A binding site that runs along helices poses a problem of mixed chemistry: leucines, isoleucines and aromatic rings lie among charged and amide side chains, and a partner must cover the former without stranding the latter. The target here is the conjugal transfer protein TraJ from Methyloglobulus sp., and the binder is a 67-residue miniprotein whose two helices lie against it. All structures and effects on binding are computed, not measured.

Target sequence: MNNDSTSNRKTTTPIKVCCTPDERQTLIEKAGQCGLSVSNFMRTVGLGIGVVSIVDHRKVDELVRINGDLGRLGGLLKLWLANEAHFKHISTHGFKDQILATISDIKANQTSLKAIIKQVVKS

Starting binder: MARKFLRRLIAAYADLERSEEAFERLEKQFGSGEDDREWLREVRSYLRIILRRLRDFLEEAAEEEEE

Backbone model:
Amino acid sequence: MNNDSTSNRKTTTPIKVCCTPDERQTLIEKAGQCGLSVSNFMRTVGLGIGVVSIVDHRKVDELVRINGDLGRLGGLLKLWLANEAHFKHISTHGFKDQILATISDIKANQTSLKAIIKQVVKS
Amino acid sequence: MARKFLRRLIAAYADLERSEEAFERLEKQFGSGEDDREWLREVRSYLRIILRRLRDFLEEAAEEEEE
Repeated sequence: MNNDSTSNRKTTTPIKVCCTPDERQTLIEKAGQCGLSVSNFMRTVGLGIGVVSIVDHRKVDELVRINGDLGRLGGLLKLWLANEAHFKHISTHGFKDQILATISDIKANQTSLKAIIKQVVKS
Repeated sequence: MARKFLRRLIAAYADLERSEEAFERLEKQFGSGEDDREWLREVRSYLRIILRRLRDFLEEAAEEEEE
């Protein structure tokens, strides 16, 4: 059983796909959206392997930017908490508790965003 | 896949919006502490920028779902 899949592609007879001119154009466009050749796109999709379009990658970039902004906000909140002089004025107003709750919410939302980003990129 | 992730992003938006509203209430309690009030204003300003970016993303994604 010689199952080295990558090395066997050039020695195996190609699969022919008959299609109309419109179908051909659509396949070319979809493969281009994923940054793949038509042959690579069709093999990947046909094997049930997920593809991520170039348009989806631009949306991933927006999510990465939002996650970075959350990280910066979390860092600023933590830096403020590290300055113990601030506790003289705010411990009686619940301010520290609200900052800690916001940091916790930021961390939870960053975890969710990272999971979404990883799933889209790995596809 | 997009609908499941959009729901989680909507929940994240709601969480951050509640935090911004809570900071607004805290800011109003600090009448004489100008440094702490100023800092809260800066934090709220940055949080509103994040909320706007996330809302814009969600609105664009919802329009694509309708097509």

Each variant is built on, and compared with, the best design so far, called the incumbent.

## L26I and F57L

The L26I and F57L replacements seem to hurt predicted binding. Binder Leu26, in the first helix, rests on target Phe95 and Gln98, while Phe57, in the second, covers target Lys59, Glu62 and Leu63. The variant cannot be placed reliably, and either the altered branching or the lost ring could be responsible.

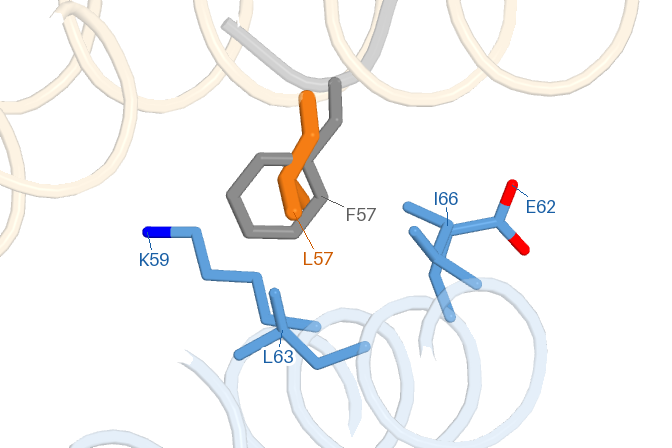
F57L near target Lys59, Glu62, Leu63 and Ile66, with the old side chain gray, the new orange and target residues blue. These views use one predicted model apiece and draw its polar contacts as dashes; some don't hold up in repeat predictions, and the text doesn't count them.

## A12L and E60D

With A12L and E60D, predicted binding comes out about equal to the incumbent's. Leucine keeps the alanine's contact with target Asn109 and also reaches Leu70, but the pose shifts and binder Leu9 leaves target Leu113 and Ile116, perhaps cancelling the gain. Neither acid at binder position 60 makes steady contact.

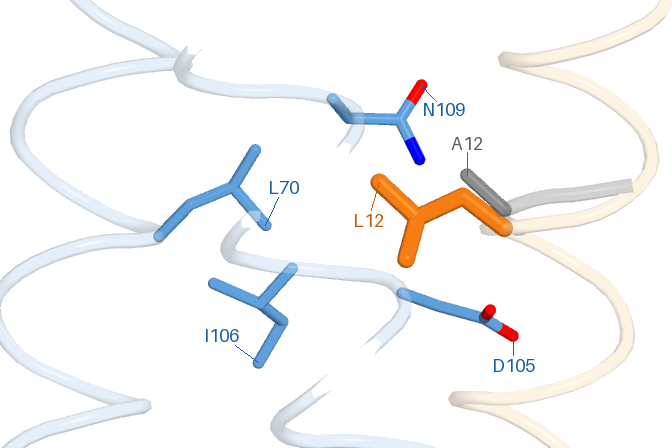
A12L near target Leu70 and Asn109, with the old binder laid onto the new pose.

## Y46E and L54K

If we introduce Y46E and L54K, the model gives much looser binding. Binder Tyr46 lies across target Asp69, Arg72, Leu73 and Leu76, and Leu54 grazes target Ile66. No dependable pose emerges; charges beside these nonpolar groups are plausibly costly to desolvate.

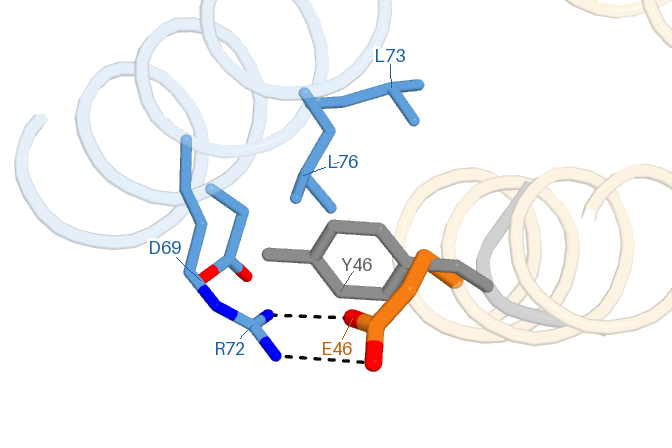
Y46E near target Asp69, Arg72, Leu73 and Leu76.

## R8M and L40M

Introduce R8M and L40M and the result is a decline in predicted binding. Binder Arg8 only brushes target Ser112, whereas Leu40 sits against target Phe95. A flexible methionine may fit that ring less well, but the pose is uncertain and the replacements cannot be separated.

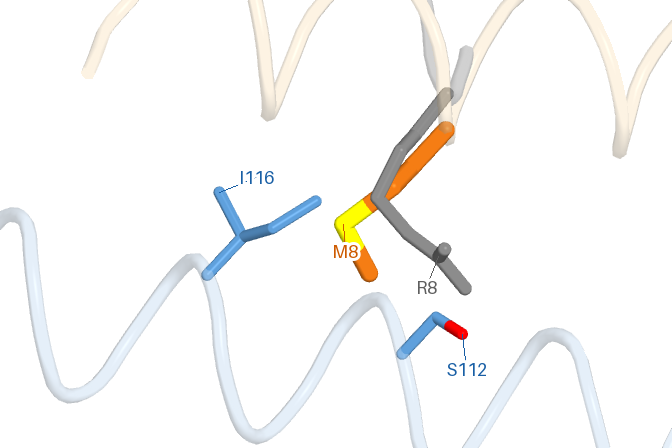
R8M near target Ser112 and Ile116.

## L16E and D36N

Here L16E and D36N lower predicted binding sharply, leaving no trustworthy pose. Binder Leu16 contacts target Leu70, while Asp36 merely skims target Trp80 and Ile90. A carboxylate facing leucine is the likelier culprit on chemical grounds.

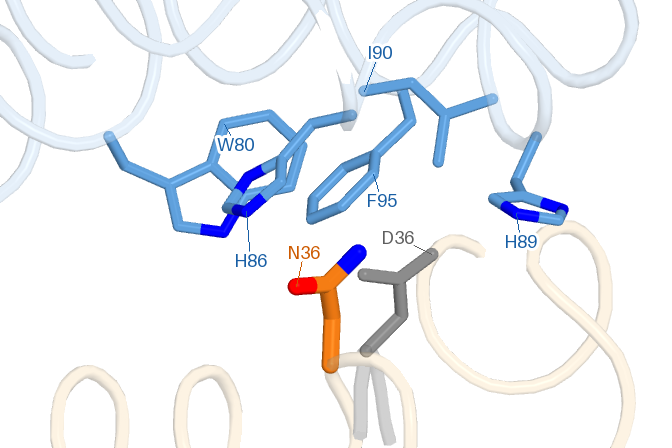
D36N near target Trp80 and Ile90, with the variant laid onto the earlier design's pose.

## A12N

The A12N variant is predicted to bind more avidly than the incumbent, and takes its place. Where alanine simply touches target Asn109, asparagine also packs against Ala108 and hydrogen-bonds to its backbone and to Ser112. A small amide appears well suited to this polar patch, even though binder Leu16 loses contact with target Leu70.

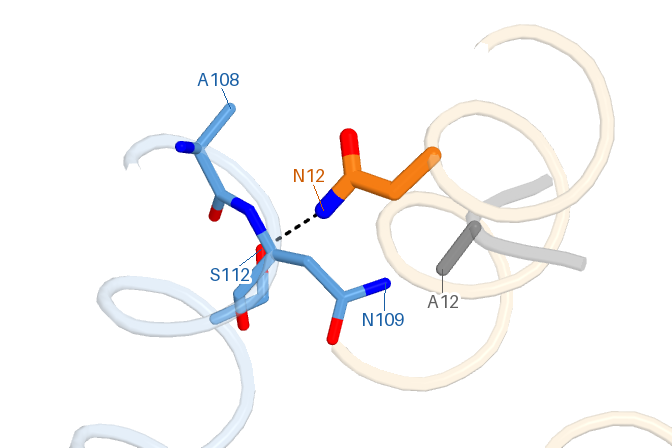
A12N near target Ala108, Asn109 and Ser112.

## F23Y and F30W

The F23Y and F30W replacements seem to weaken modelled binding. Binder Tyr23 retains the phenylalanine's contacts with target Phe95, Gln98, Ile99 and Thr102, adding a hydrogen bond to Thr102. In the binder's loop, residue 30 trades target His89 for Ile90 and Phe95. Binder Ser19 stops packing against target Thr102, but the contacts do not readily explain the decline.

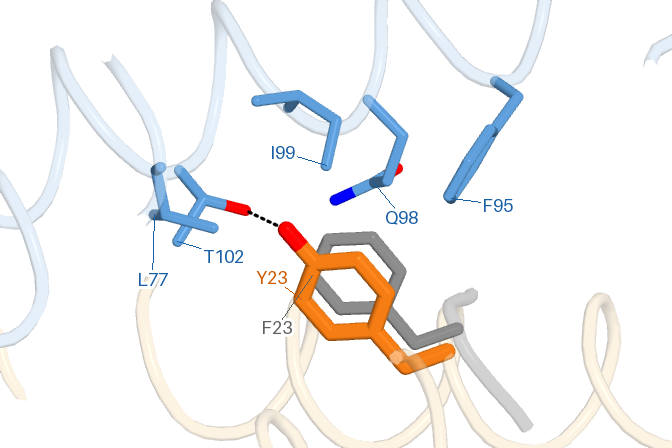
F23Y near target Phe95, Gln98, Ile99 and Thr102.

## R8N and W39Y

With R8N and W39Y, computed binding is roughly unchanged. Binder residue 8 remains marginal. Binder Tyr39 keeps target Trp80 but gives up the tryptophan's contacts with Leu77, Phe95 and Ile99, instead meeting Phe87 and hydrogen-bonding to the Leu76 backbone. These and new contacts nearby may offset the lost packing.

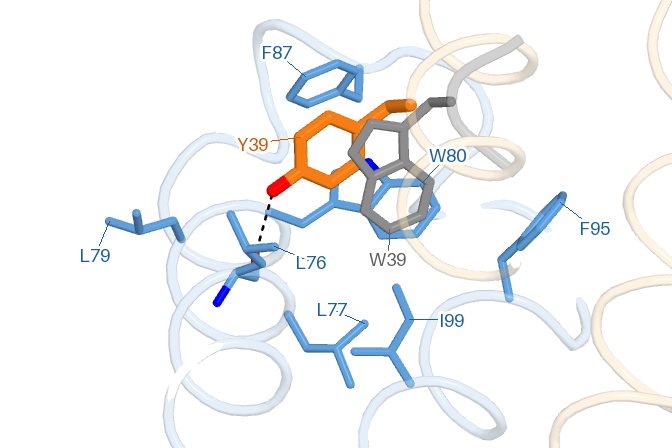
W39Y near target Leu76, Leu77, Trp80 and Phe87.

## Y46F and L47A

If we introduce Y46F and L47A, we see far looser predicted binding and no settled pose. In the incumbent both binder residues lean on target Leu73, and Tyr46 also meets Arg72. Trimming Leu47 to a methyl probably uncovers Leu73, although the missing hydroxyl may contribute.

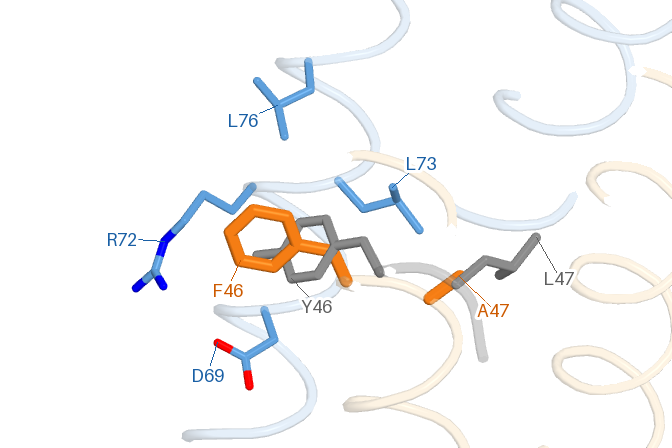
Y46F and L47A near target Asp69, Arg72, Leu73 and Leu76.

## F5H and A22Y

Introduce F5H and A22Y and there is no clear shift in predicted binding. Histidine matches the phenylalanine's contacts with target Ala115, Ile116 and Gln119, suggesting that a more polar ring is tolerated. Binder Tyr22 adds target Phe95 to the alanine's Gln98 contact, but binder Phe23 and Leu26 lose Gln98.

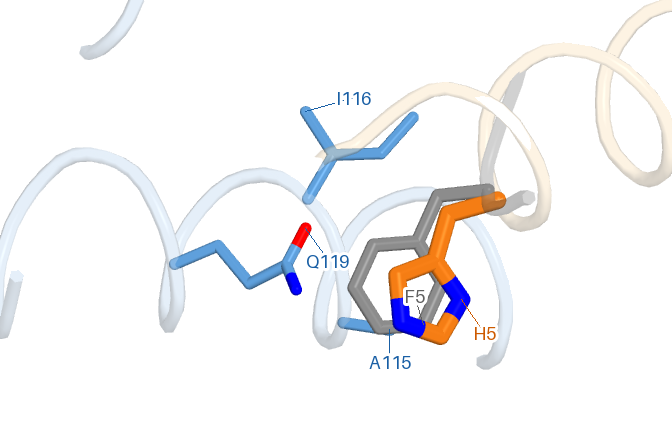
F5H near target Ala115, Ile116 and Gln119.

## L26F

Here L26F lowers predicted binding. The ring keeps target Phe95 and Gln98 but loses the leucine's contact with His93, and binder Ser19 no longer hydrogen-bonds to target Asp105. Since isoleucine also appears in a poorer variant, this spot may favor leucine's particular shape.

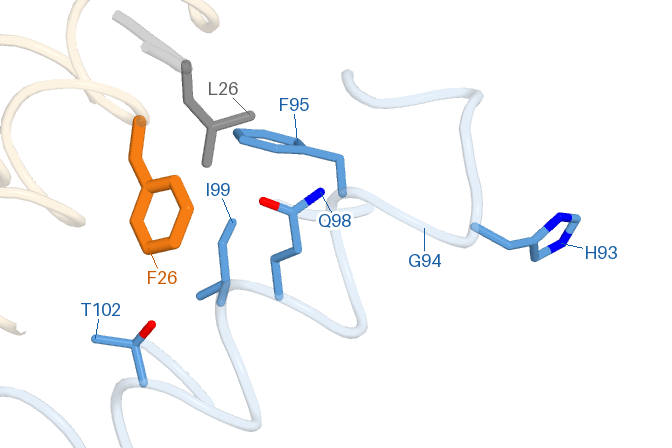
L26F near target His93, Phe95 and Gln98.

## D36L and E64P

The variant with D36L and E64P is expected to bind far less avidly than the incumbent. Binder Leu36 packs against target Trp80, Ile90 and Phe95, where aspartate only grazes His89. Proline, however, removes binder Glu64's salt bridge to target Lys59 and may distort the end of the second helix. Binder Phe5 and Phe23 also shed contacts.

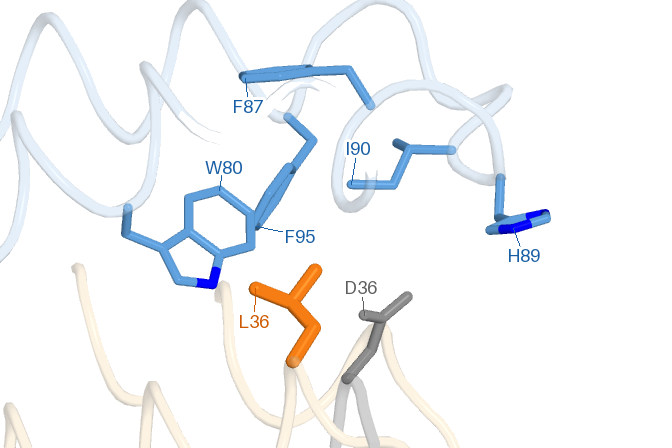
D36L near target Trp80, Ile90 and Phe95.

## D36N and E60R

The D36N and E60R replacements seem to help predicted binding, and both are carried forward. Neutral binder Asn36 settles against target Trp80. Binder Glu60 scarcely reaches target Lys59, whereas arginine forms a salt bridge with target Glu62. Either could drive the gain, and the result points to L16E as the main liability in the earlier pairing with D36N.

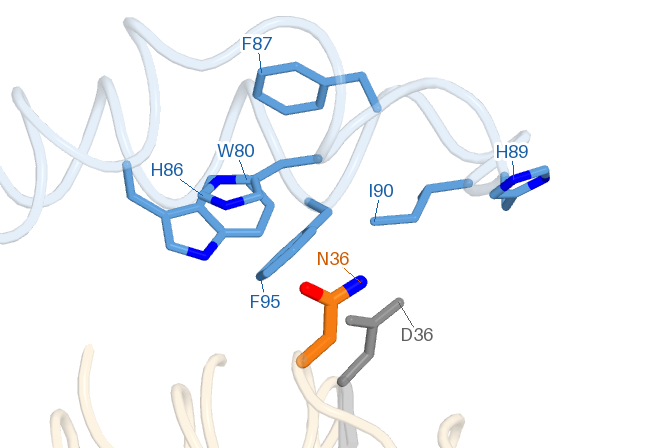
D36N near target Trp80, His89 and Phe95.

## K4E

With K4E, predicted binding comes out much weaker than the incumbent's. Neither side chain at this binder position touches the target steadily, so direct contacts offer no explanation. Binder Asn12, Asn36 and Leu54 all lose interactions, which hints at an indirect effect of the charge reversal.

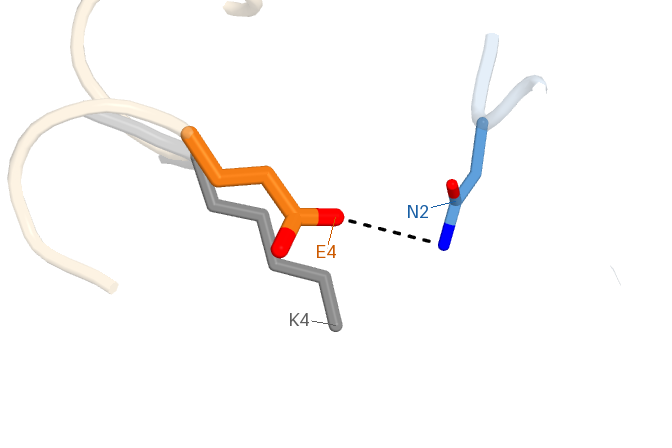
K4E with target Asn2.

## Y46L and L54Q

If we introduce Y46L and L54Q, the model gives tighter binding, and this variant becomes the incumbent. Binder Leu46 forfeits the tyrosine's hydrogen bonds to target Asp69 and Arg72 but still packs on Arg72 and Leu73. Binder residue 54 exchanges packing with target Ile66 and Leu113 for a hydrogen bond to Asn109. The credit cannot be divided, but neutral side chains may suit these positions better than the charged pair tried earlier.

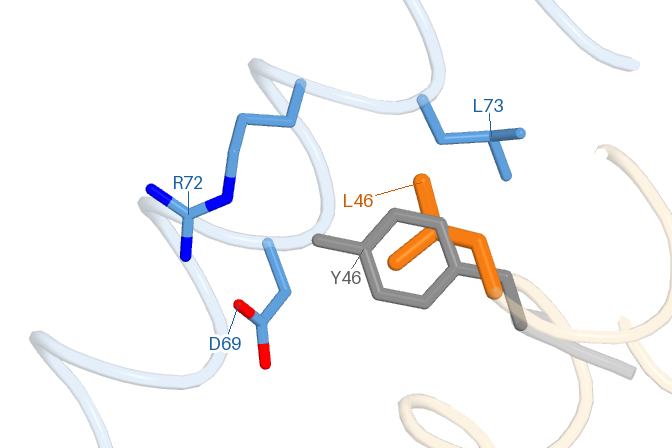
Y46L near target Asp69, Arg72 and Leu73.

## L26F and I49D

Introduce L26F and I49D and the result is a steep decline in predicted binding. Binder Phe26 now reaches target Ile99 and Thr102 as well as Phe95 and Gln98, but L26F is already unfavorable alone. Binder Ile49 lies at the fringe of target Asp69, and aspartate, which makes no steady contact, may be repelled. Binder Asn12 also loses its bond to target Ser112.

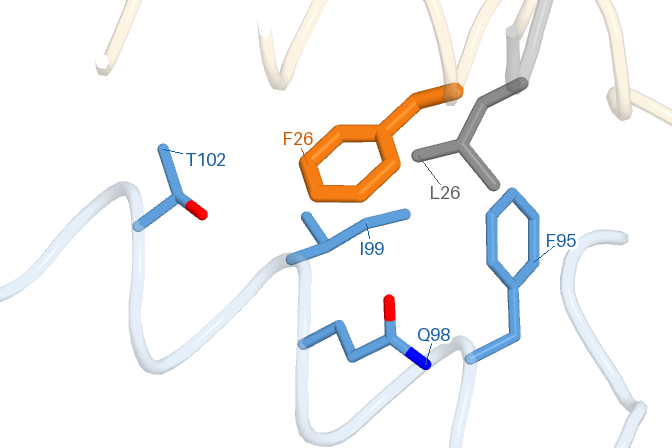
L26F near target Phe95, Gln98, Ile99 and Thr102.

## W39F and A61E

Here W39F and A61E raise predicted binding, and both are kept. Binder Phe39 retains target Leu76, Leu77, Trp80 and Phe95, releasing only Ile99, while binder Asn36 gains a hydrogen bond to the target's His86 backbone. Binder Glu61 forms a salt bridge to target Lys59, which alanine does not contact. The smaller ring, the ion pair or both may account for the gain.

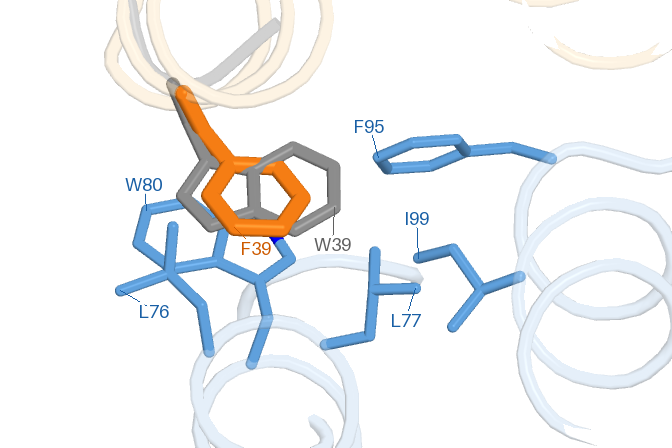
W39F near target Leu76, Leu77, Trp80, Phe95 and Ile99.

## What the site favors

The best design carries A12N, D36N, W39F, Y46L, L54Q, E60R and A61E. It is predicted to bind far better than the starting binder, with a confidently modelled interface.

Final binder: MARKFLRRLIANYADLERSEEAFERLEKQFGSGEDNREFLREVRSLLRIILRRQRDFLEREAEEEEE

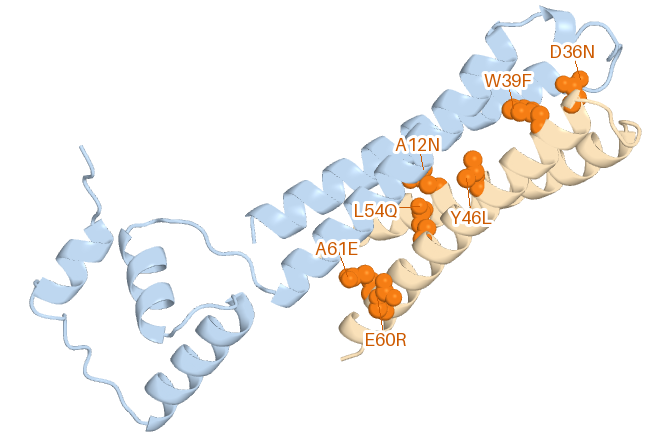
The final complex, with the target pale blue, the binder pale orange and side chains that differ from the start as orange spheres.

The predictions favor a nonpolar core. Binder Phe39, Val43, Leu46, Leu47 and Ile50 cover the target stretch from Leu70 to Trp80; Phe23, Leu26 and Leu40 gather around target Phe95 and Ile99; Phe5 and Leu9 meet target Ile116; and Phe57 covers target Leu63.

Around this core they favor matched polar groups: amides at binder positions 12, 36 and 54, facing target Ser112, Trp80 and Asn109 respectively, arginines at 53 and 60 for target Asp69 and Glu62, and glutamates at 61 and 64 for target Lys59. Of the retained replacements, only A12N is tested alone.

The clearest things to avoid in the binder are phenylalanine at 26 and glutamate at 4. Paired replacements also caution against acids at 16, 46 and 49, lysine at 54, alanine at 47 and proline at 64. Added bulk alone is no reliable route to better predicted binding.